Single mutations in a nanobody against a Microvirga DUF6894 domain-containing protein

Target, the DUF6894 domain-containing protein from Microvirga: MPLYFLHIRNGDKLEIDPDGMELPDQDAALIEALKVARELLDEVADLGRDAVIEIADGTGETVLTVPFSDAVRPH

Starting binder, a 117-residue nanobody (VHH): QLQLVESGGGLVQAGGSLRLSCTASGSEFYMGWFRQGPGKEREFVASIGLFRGSTYYVDSVKGRFTISRDNAKNTLYLQMNSLKSEDTAVYYCAASGDNPYEDYAHWGKGTRVTVSS

The two are predicted to dock like this:
Amino acid sequence: MPLYFLHIRNGDKLEIDPDGMELPDQDAALIEALKVARELLDEVADLGRDAVIEIADGTGETVLTVPFSDAVRPH
Amino acid sequence: QLQLVESGGGLVQAGGSLRLSCTASGSEFYMGWFRQGPGKEREFVASIGLFRGSTYYVDSVKGRFTISRDNAKNTLYLQMNSLKSEDTAVYYCAASGDNPYEDYAHWGKGTRVTVSS
């Protein structure tokens, strides 16, 4: 399975994902990123408000960007 | 302005243990510990990421020191075990925005650790 890295960015601040995760495709990576964002919002809600997950593939290319706001439950 | 306040330093015998704490006034993506021994340059000791919780250590402390953080309290810890005289230094808490090893922009005043033989 392809390797995806879920880095976390807020502006010029970046926390790298050093290990990555084997996931079958970009759709699976999106689902995992939303799960990660939801879990992290419970812990660090203020910092996570403006953060995004940058999903990179094995070449280091960012293939998706997922705002933490997408993980917030509708109304 | 991010403020970092270290505590927990002191005099400890070789082979002993000590736990350092650092309270931060806010969150940064990386927080870490550096140390400066007498007549030496400040060196990286350990760091930890806010979200991923990944830990990074200088080789000389691996297996002896453990870094951790409590995000709810904005507090960083360094558990130091099996201390050696070479660990004698002023230990600084630091925070960075995007790099686990370098480019730390925010620094505490330091807490002194002295390891006696």

The site on the target comprised strand residues L6, I8, N10 and K13 to E15, helix residues L40, E43 and V44, and loop residues D12, I16 to P18, D46 and L47. It thus combined aliphatic side chains with charged ones, most of them acidic. Residues are numbered sequentially along each chain, not by an antibody scheme. All structures and binding changes described here were predicted by computation, and none was measured. Each mutant was made from, and compared with, the current lead, meaning the best design up to that point.

(1) G97V replaced a binder glycine that shared a backbone-to-backbone hydrogen bond with target L14. For this binder, the mutation was predicted to hinder binding severely. No reliable complex was obtained. A branched side chain may have crowded the close approach of the two backbones, or disfavored a conformation open to glycine.

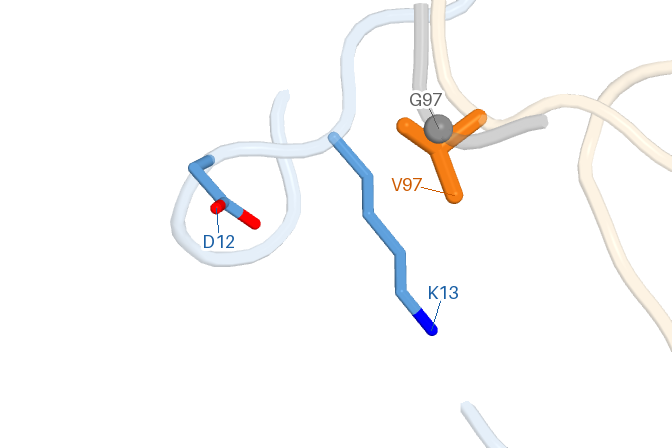
G97V near target D12 and K13, with the old residue in gray, the new one in orange and the target's residues in blue. Dashes in these pictures mark polar contacts in a single prediction; some don't hold up in repeat predictions, and the text doesn't count them.

(2) Y30F removed the hydroxyl from a binder tyrosine that lay against target E15 and hydrogen-bonded to the backbone of target I16. The mutation probably impaired binding, according to the prediction. The mutant could not be placed with certainty, but since the ring was retained, loss of the hydroxyl's hydrogen bond was the simplest explanation.

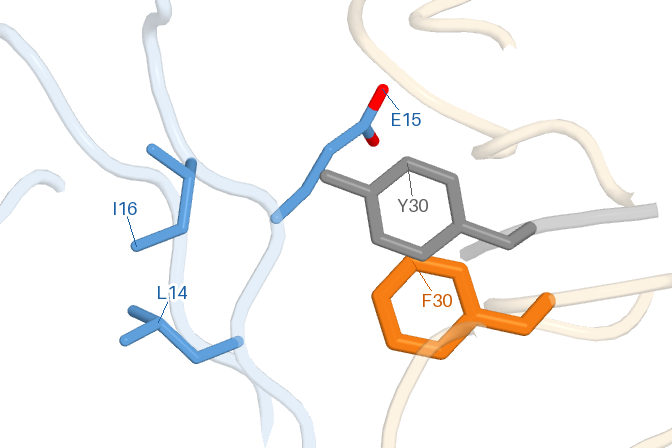
Y30F with target L14, E15 and I16.

(3) R52L replaced a binder arginine that touched target E15 and D17, forming a salt bridge with D17 and a hydrogen bond from its own backbone to E15. The predicted effect on binding was strongly favorable, and the mutant became the current lead. Leucine gave up the salt bridge, kept the other contacts and also reached target I8. Nonpolar packing beside I8 was apparently worth more here than the charge pair.

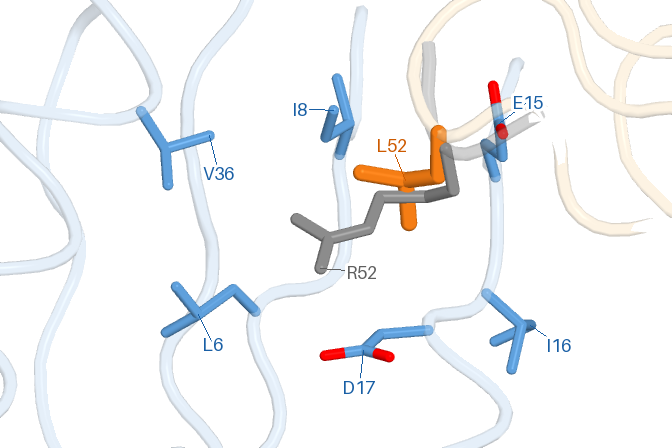
R52L with target L6, I8, E15 and D17.

(4) S27I put a larger, branched side chain in place of a binder serine that rested against target L47. The computed verdict on this variant was that it strongly destabilized binding. Its bound arrangement was uncertain. Although the target neighbor was hydrophobic, isoleucine may have been too bulky for the space or altered the shape of the binder loop.

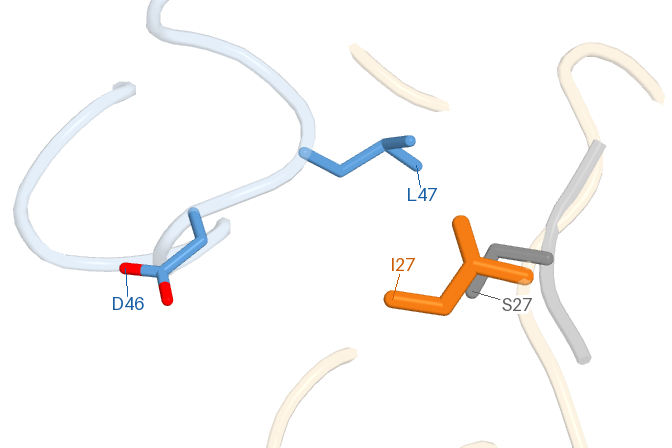
S27I beside target D46 and L47.

(5) L50R was examined at a binder leucine that contacted target V44 and L47 and whose backbone hydrogen-bonded to target E15. Predicted binding was enhanced, making R52L/L50R the current lead. Arginine kept the backbone bond, added a hydrogen bond to the backbone of target E43 and formed a salt bridge with target D46. Binder S27 and F51 lost their contacts with target L47 and G48, respectively. The new polar links to this acidic stretch presumably outweighed the lost packing.

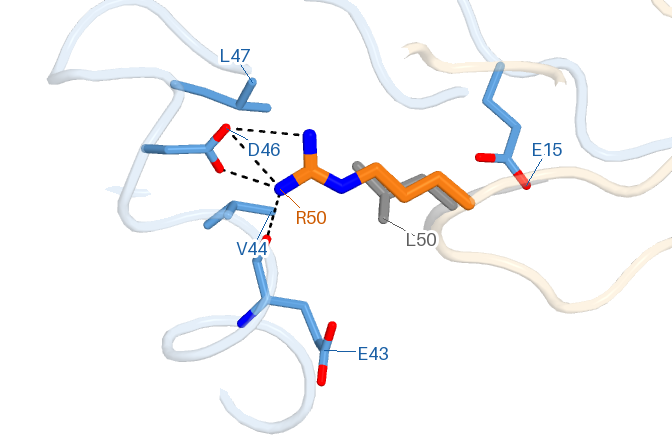
L50R with target E15, E43, V44, D46 and L47.

(6) F51H changed a binder phenylalanine that sat among target I8, E15, E43, V44 and L47, with its backbone hydrogen-bonded to E15. In this binder, histidine was expected to hinder binding greatly. No dependable structure of the complex emerged. A smaller, polar ring was likely a poor partner for the aliphatic side chains of this patch.

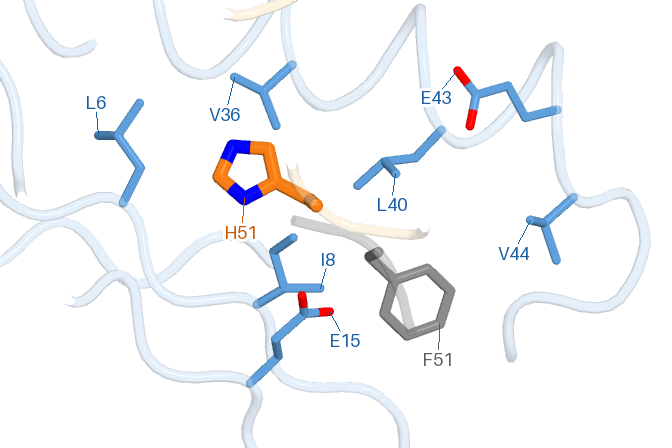
F51H among target I8, E15, L40, E43 and V44.

(7) R50N exchanged the binder arginine that engaged target D46 and the backbone of target E43 for a short, neutral amide. By the model's estimate, it probably impaired binding severely. The mutant's contacts could not be assigned, but asparagine lacked the charge for the salt bridge and presumably the reach for the hydrogen bond to E43.

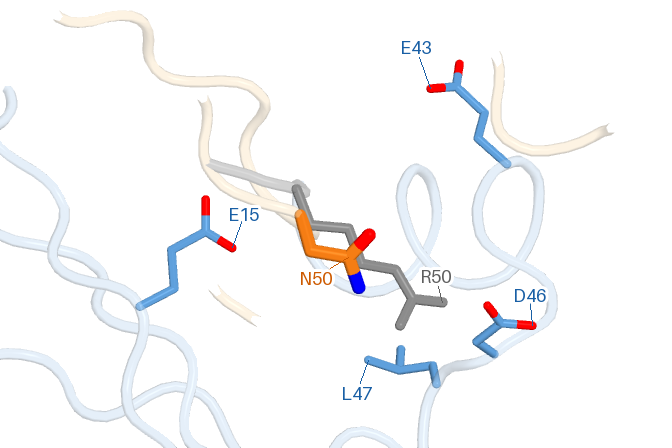
R50N with target E15, E43, D46 and L47.

(8) F51I substituted a branched aliphatic side chain for the binder ring that met target I8, E15, E43, V44 and L47. The modelled effect on binding was detrimental. Isoleucine kept the backbone bond to target E15 but no longer packed against that residue. It held the other contacts and added target L40, while binder F29 gained target N10. Hydrophobic character seemed to preserve the binding mode without reproducing the fit of the flat ring.

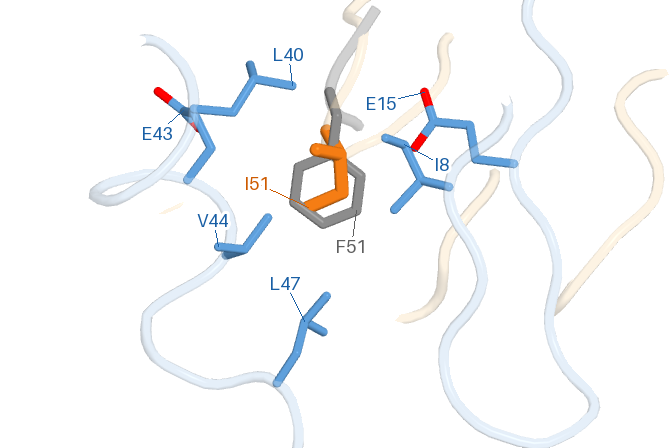
F51I among target I8, E15, L40, E43, V44 and L47.

(9) F51V placed a still smaller side chain at the same binder position, between target I8 and the helix bearing target V44. This variant was computed to be strongly destabilizing for binding. Valine touched target I8, L40 and V44 and kept the backbone bond, but lost the packing against target E15, E43 and L47. Binder F29 gained a contact with target R9, and the backbone of binder G53 bonded to target E15. Neither appeared to compensate for an underfilled patch.

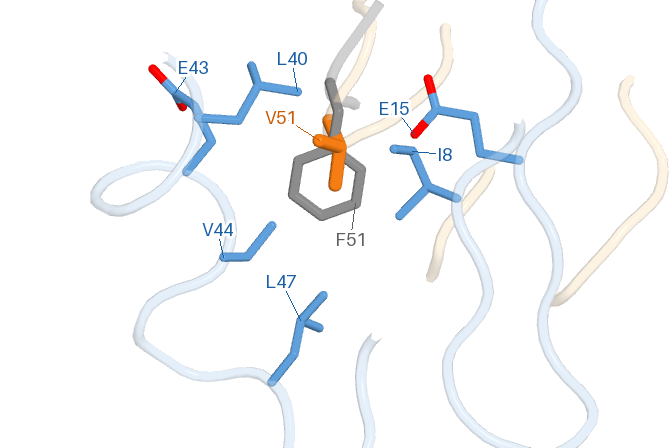
F51V among target I8, E15, L40, E43, V44 and L47.

(10) L52I was examined at the binder leucine lying against target I8, E15 and D17. Predicted binding was essentially unaffected, and the current lead was retained. Isoleucine kept the same partners and the backbone bond to target E15, to which the backbone of binder G53 now also bonded. The position seemed to accept either branching pattern in an aliphatic side chain of this size.

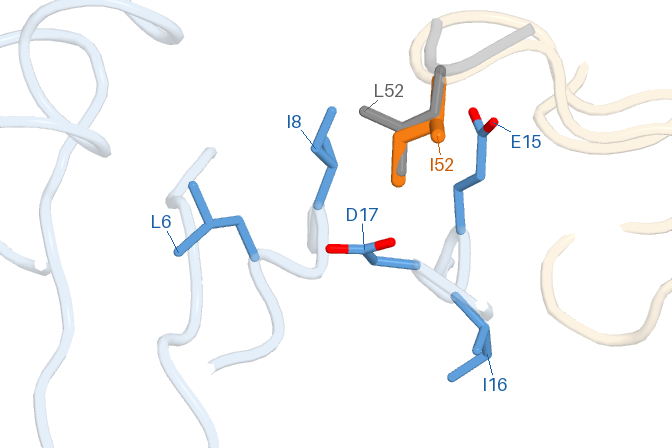
L52I with target L6, I8, E15, I16 and D17.

(11) F51M introduced a flexible thioether in place of the binder ring that contacted target I8, E15, E43, V44 and L47. For this binder, the mutation was predicted to hinder binding. Methionine retained all those partners and added target L40, while binder F29 gained target R9 and N10, and binder N71 gained target E43. However, the salt bridge from binder E28 to target K13 and the backbone bond from binder G97 to target L14 were lost. The binder may have shifted, gaining packing at the expense of polar links along the target strand.

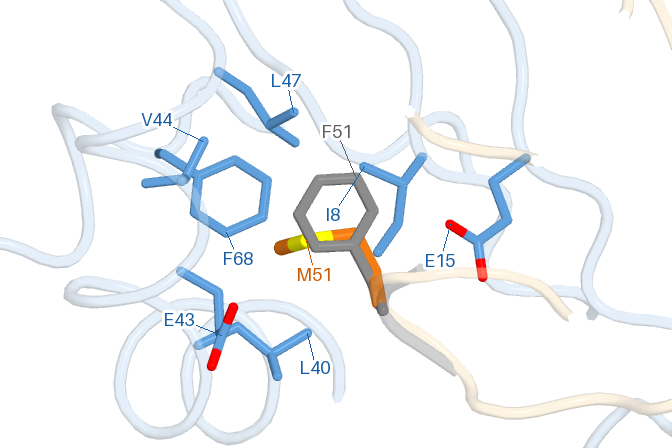
F51M among target I8, E15, L40, E43, V44, L47 and F68.

(12) S54I enlarged a binder serine that touched target P18 and made it nonpolar. In the prediction, it probably made no real difference to binding, and it was not carried forward. Isoleucine still met only P18, which suggested that little of the added hydrophobic surface was buried.

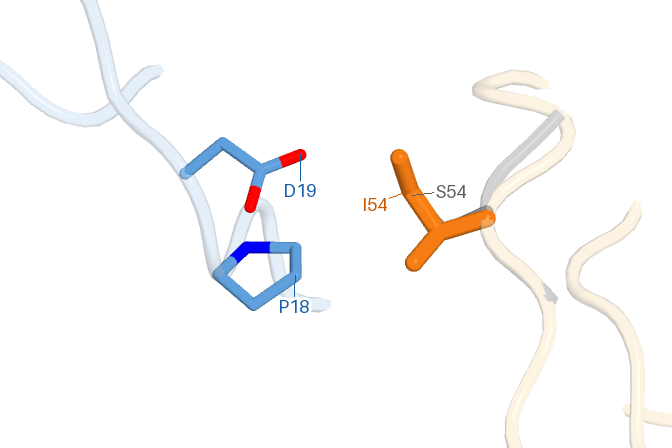
S54I beside target P18 and D19.

(13) F51W put a two-ring indole in place of the binder phenylalanine lodged against target I8, V44 and L47. The computed effect on binding was highly detrimental. The model did not settle on a credible complex. Tryptophan was likely too large for a space that suited a single ring.

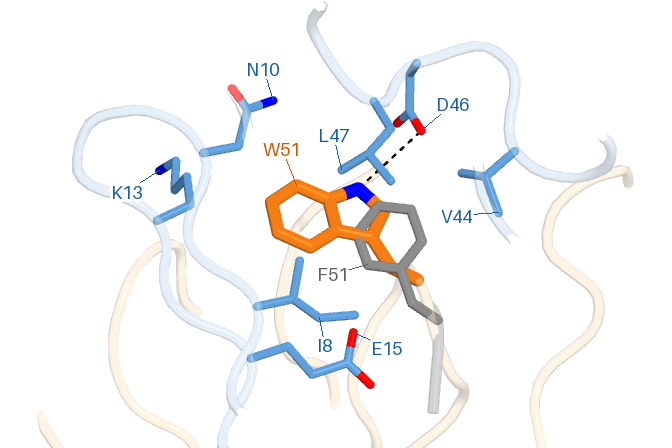
F51W with target I8, N10, K13, E15, V44, D46 and L47.

(14) R50S shortened the binder side chain that paired with target D46 and hydrogen-bonded to the backbone of target E43. The predicted verdict was a large destabilization of binding, with no trustworthy bound structure. Like asparagine, serine presumably supplied neither the long-reaching polar contacts of arginine nor the nonpolar packing of the original leucine.

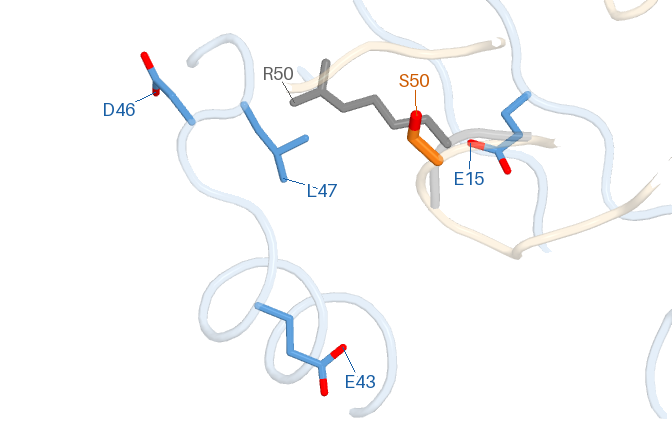
R50S with target E15, E43, D46 and L47.

(15) S96P was examined at a binder serine that had no persistent contact with the target. Modelled binding was greatly diminished, and the mutant's placement was unresolved. Direct contacts did not explain the result. Proline restricts the backbone and lacks an amide hydrogen, so it may have distorted the segment that presented binder G97 to target L14.

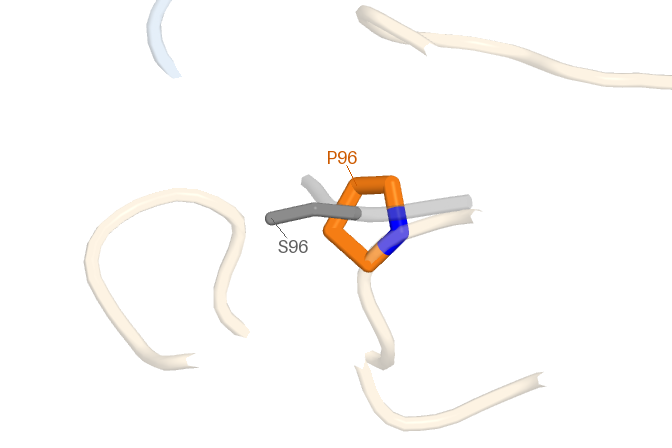
S96P laid onto the earlier design's pose, with no target residue close enough to be drawn.

(16) F51Y added a hydroxyl to the binder ring that faced target I8, V44 and L47. For this binder, the addition was expected to hinder binding severely. No well-defined complex was available for inspection. The hydroxyl may have clashed with the target or been forced into nonpolar surroundings without a hydrogen-bond partner.

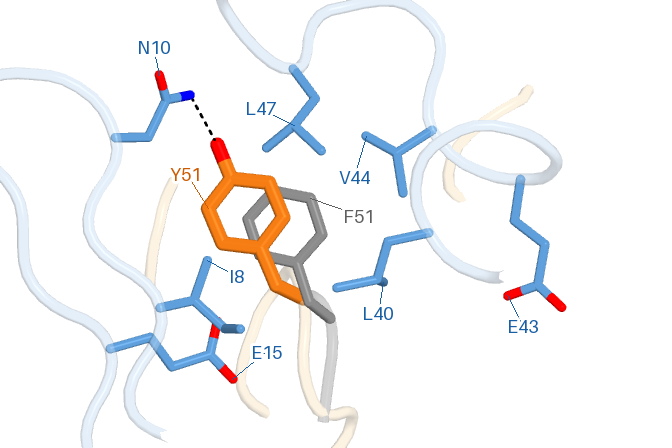
F51Y among target I8, E15, L40, E43, V44 and L47.

(17) S54N gave an amide side chain to the binder position that touched target P18. It probably left binding much the same, as computed, and the current lead kept its serine. Asparagine maintained the P18 contact and added none. Together with the isoleucine mutant, this pointed to a permissive position at the rim of the interface.

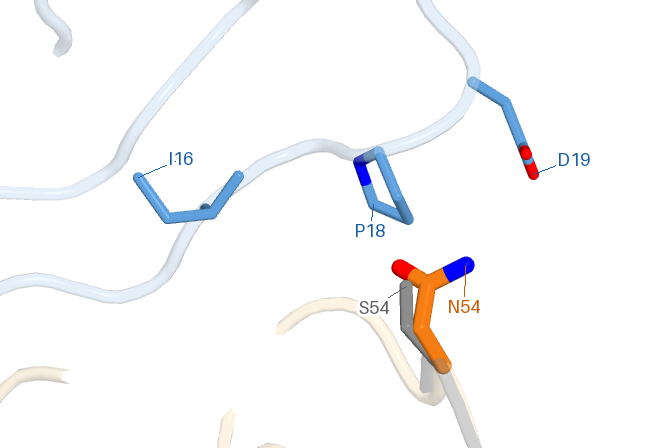
S54N with target I16, P18 and D19.

(18) D98N neutralized a binder aspartate that only grazed target D12 and L14. The predicted effect on binding was favorable, and R52L/L50R/D98N became the current lead. Asparagine made the same marginal contacts, so these did not account for the gain. Removing a negative charge near target D12, on a generally acidic surface, may have relieved repulsion.

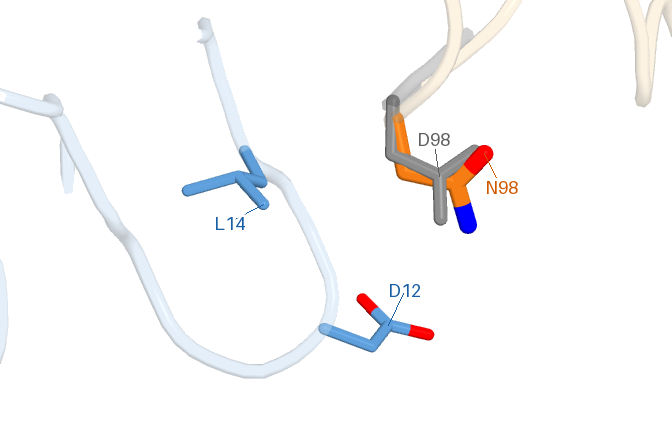
D98N near target D12 and L14.

(19) E28D removed one methylene from a binder glutamate that lay along target K13 and formed a salt bridge with it. The variant was computed to be destabilizing for binding. Aspartate kept the salt bridge but lost the packing against K13, while binder N98 gained a hydrogen bond to the backbone of target D12. Since the charge was unchanged, the extra length of glutamate appeared to matter.

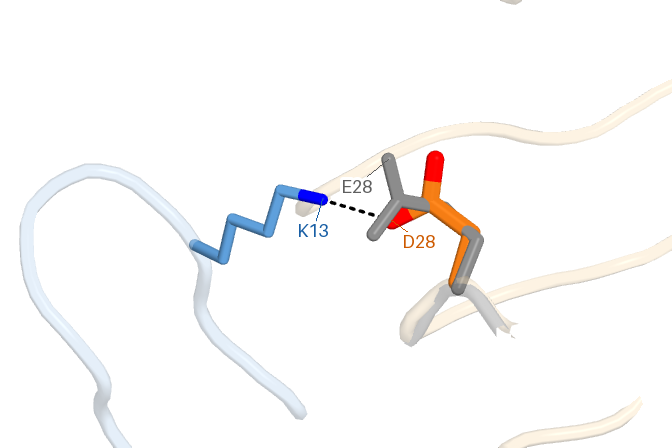
E28D beside target K13.

The best design of the series was R52L/L50R/D98N. It was predicted to bind far better than the starting nanobody, and its interface was modelled with confidence.

Final binder: QLQLVESGGGLVQAGGSLRLSCTASGSEFYMGWFRQGPGKEREFVASIGRFLGSTYYVDSVKGRFTISRDNAKNTLYLQMNSLKSEDTAVYYCAASGNNPYEDYAHWGKGTRVTVSS

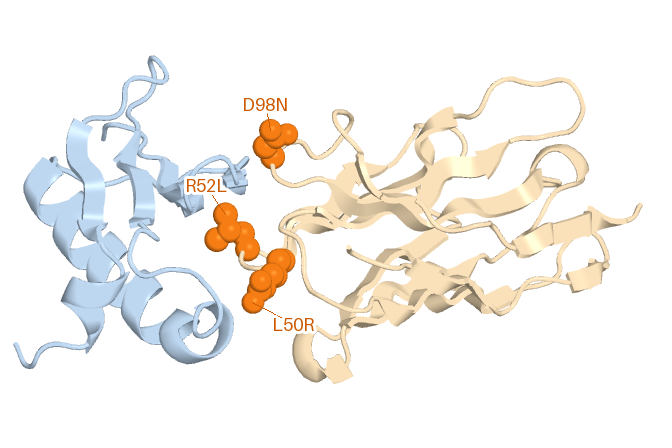
The whole final complex, with the target in pale blue, the binder in pale orange and the side chains that differ from the start as orange spheres.

The predictions favored a binder that covered the target's hydrophobic patch at I8, V44 and L47 while hydrogen-bonding along target L14 to I16. Binder positions 50 to 52 were central, each bonding through its backbone to target E15. Position 50 did best with arginine, long and positive enough to engage target D46 and the E43 backbone. Position 51 favored phenylalanine over every alternative tried, with isoleucine and methionine costing less than valine, histidine, tyrosine or tryptophan. Position 52 preferred leucine or isoleucine against target I8, even at the price of a salt bridge with target D17.

Around this core, the predictions favored binder glutamate at 28 for target K13, tyrosine at 30 for the backbone of target I16, glycine at 97 for the backbone of target L14, and neutral asparagine over aspartate at 98. Binder F29 packed broadly across the site but was never varied, and position 54 tolerated both polar and nonpolar side chains. The binder changes to avoid, on these predictions, were short polar residues at 50, a change in size or polarity at 51, branched bulk at 27 or 97, and proline at 96.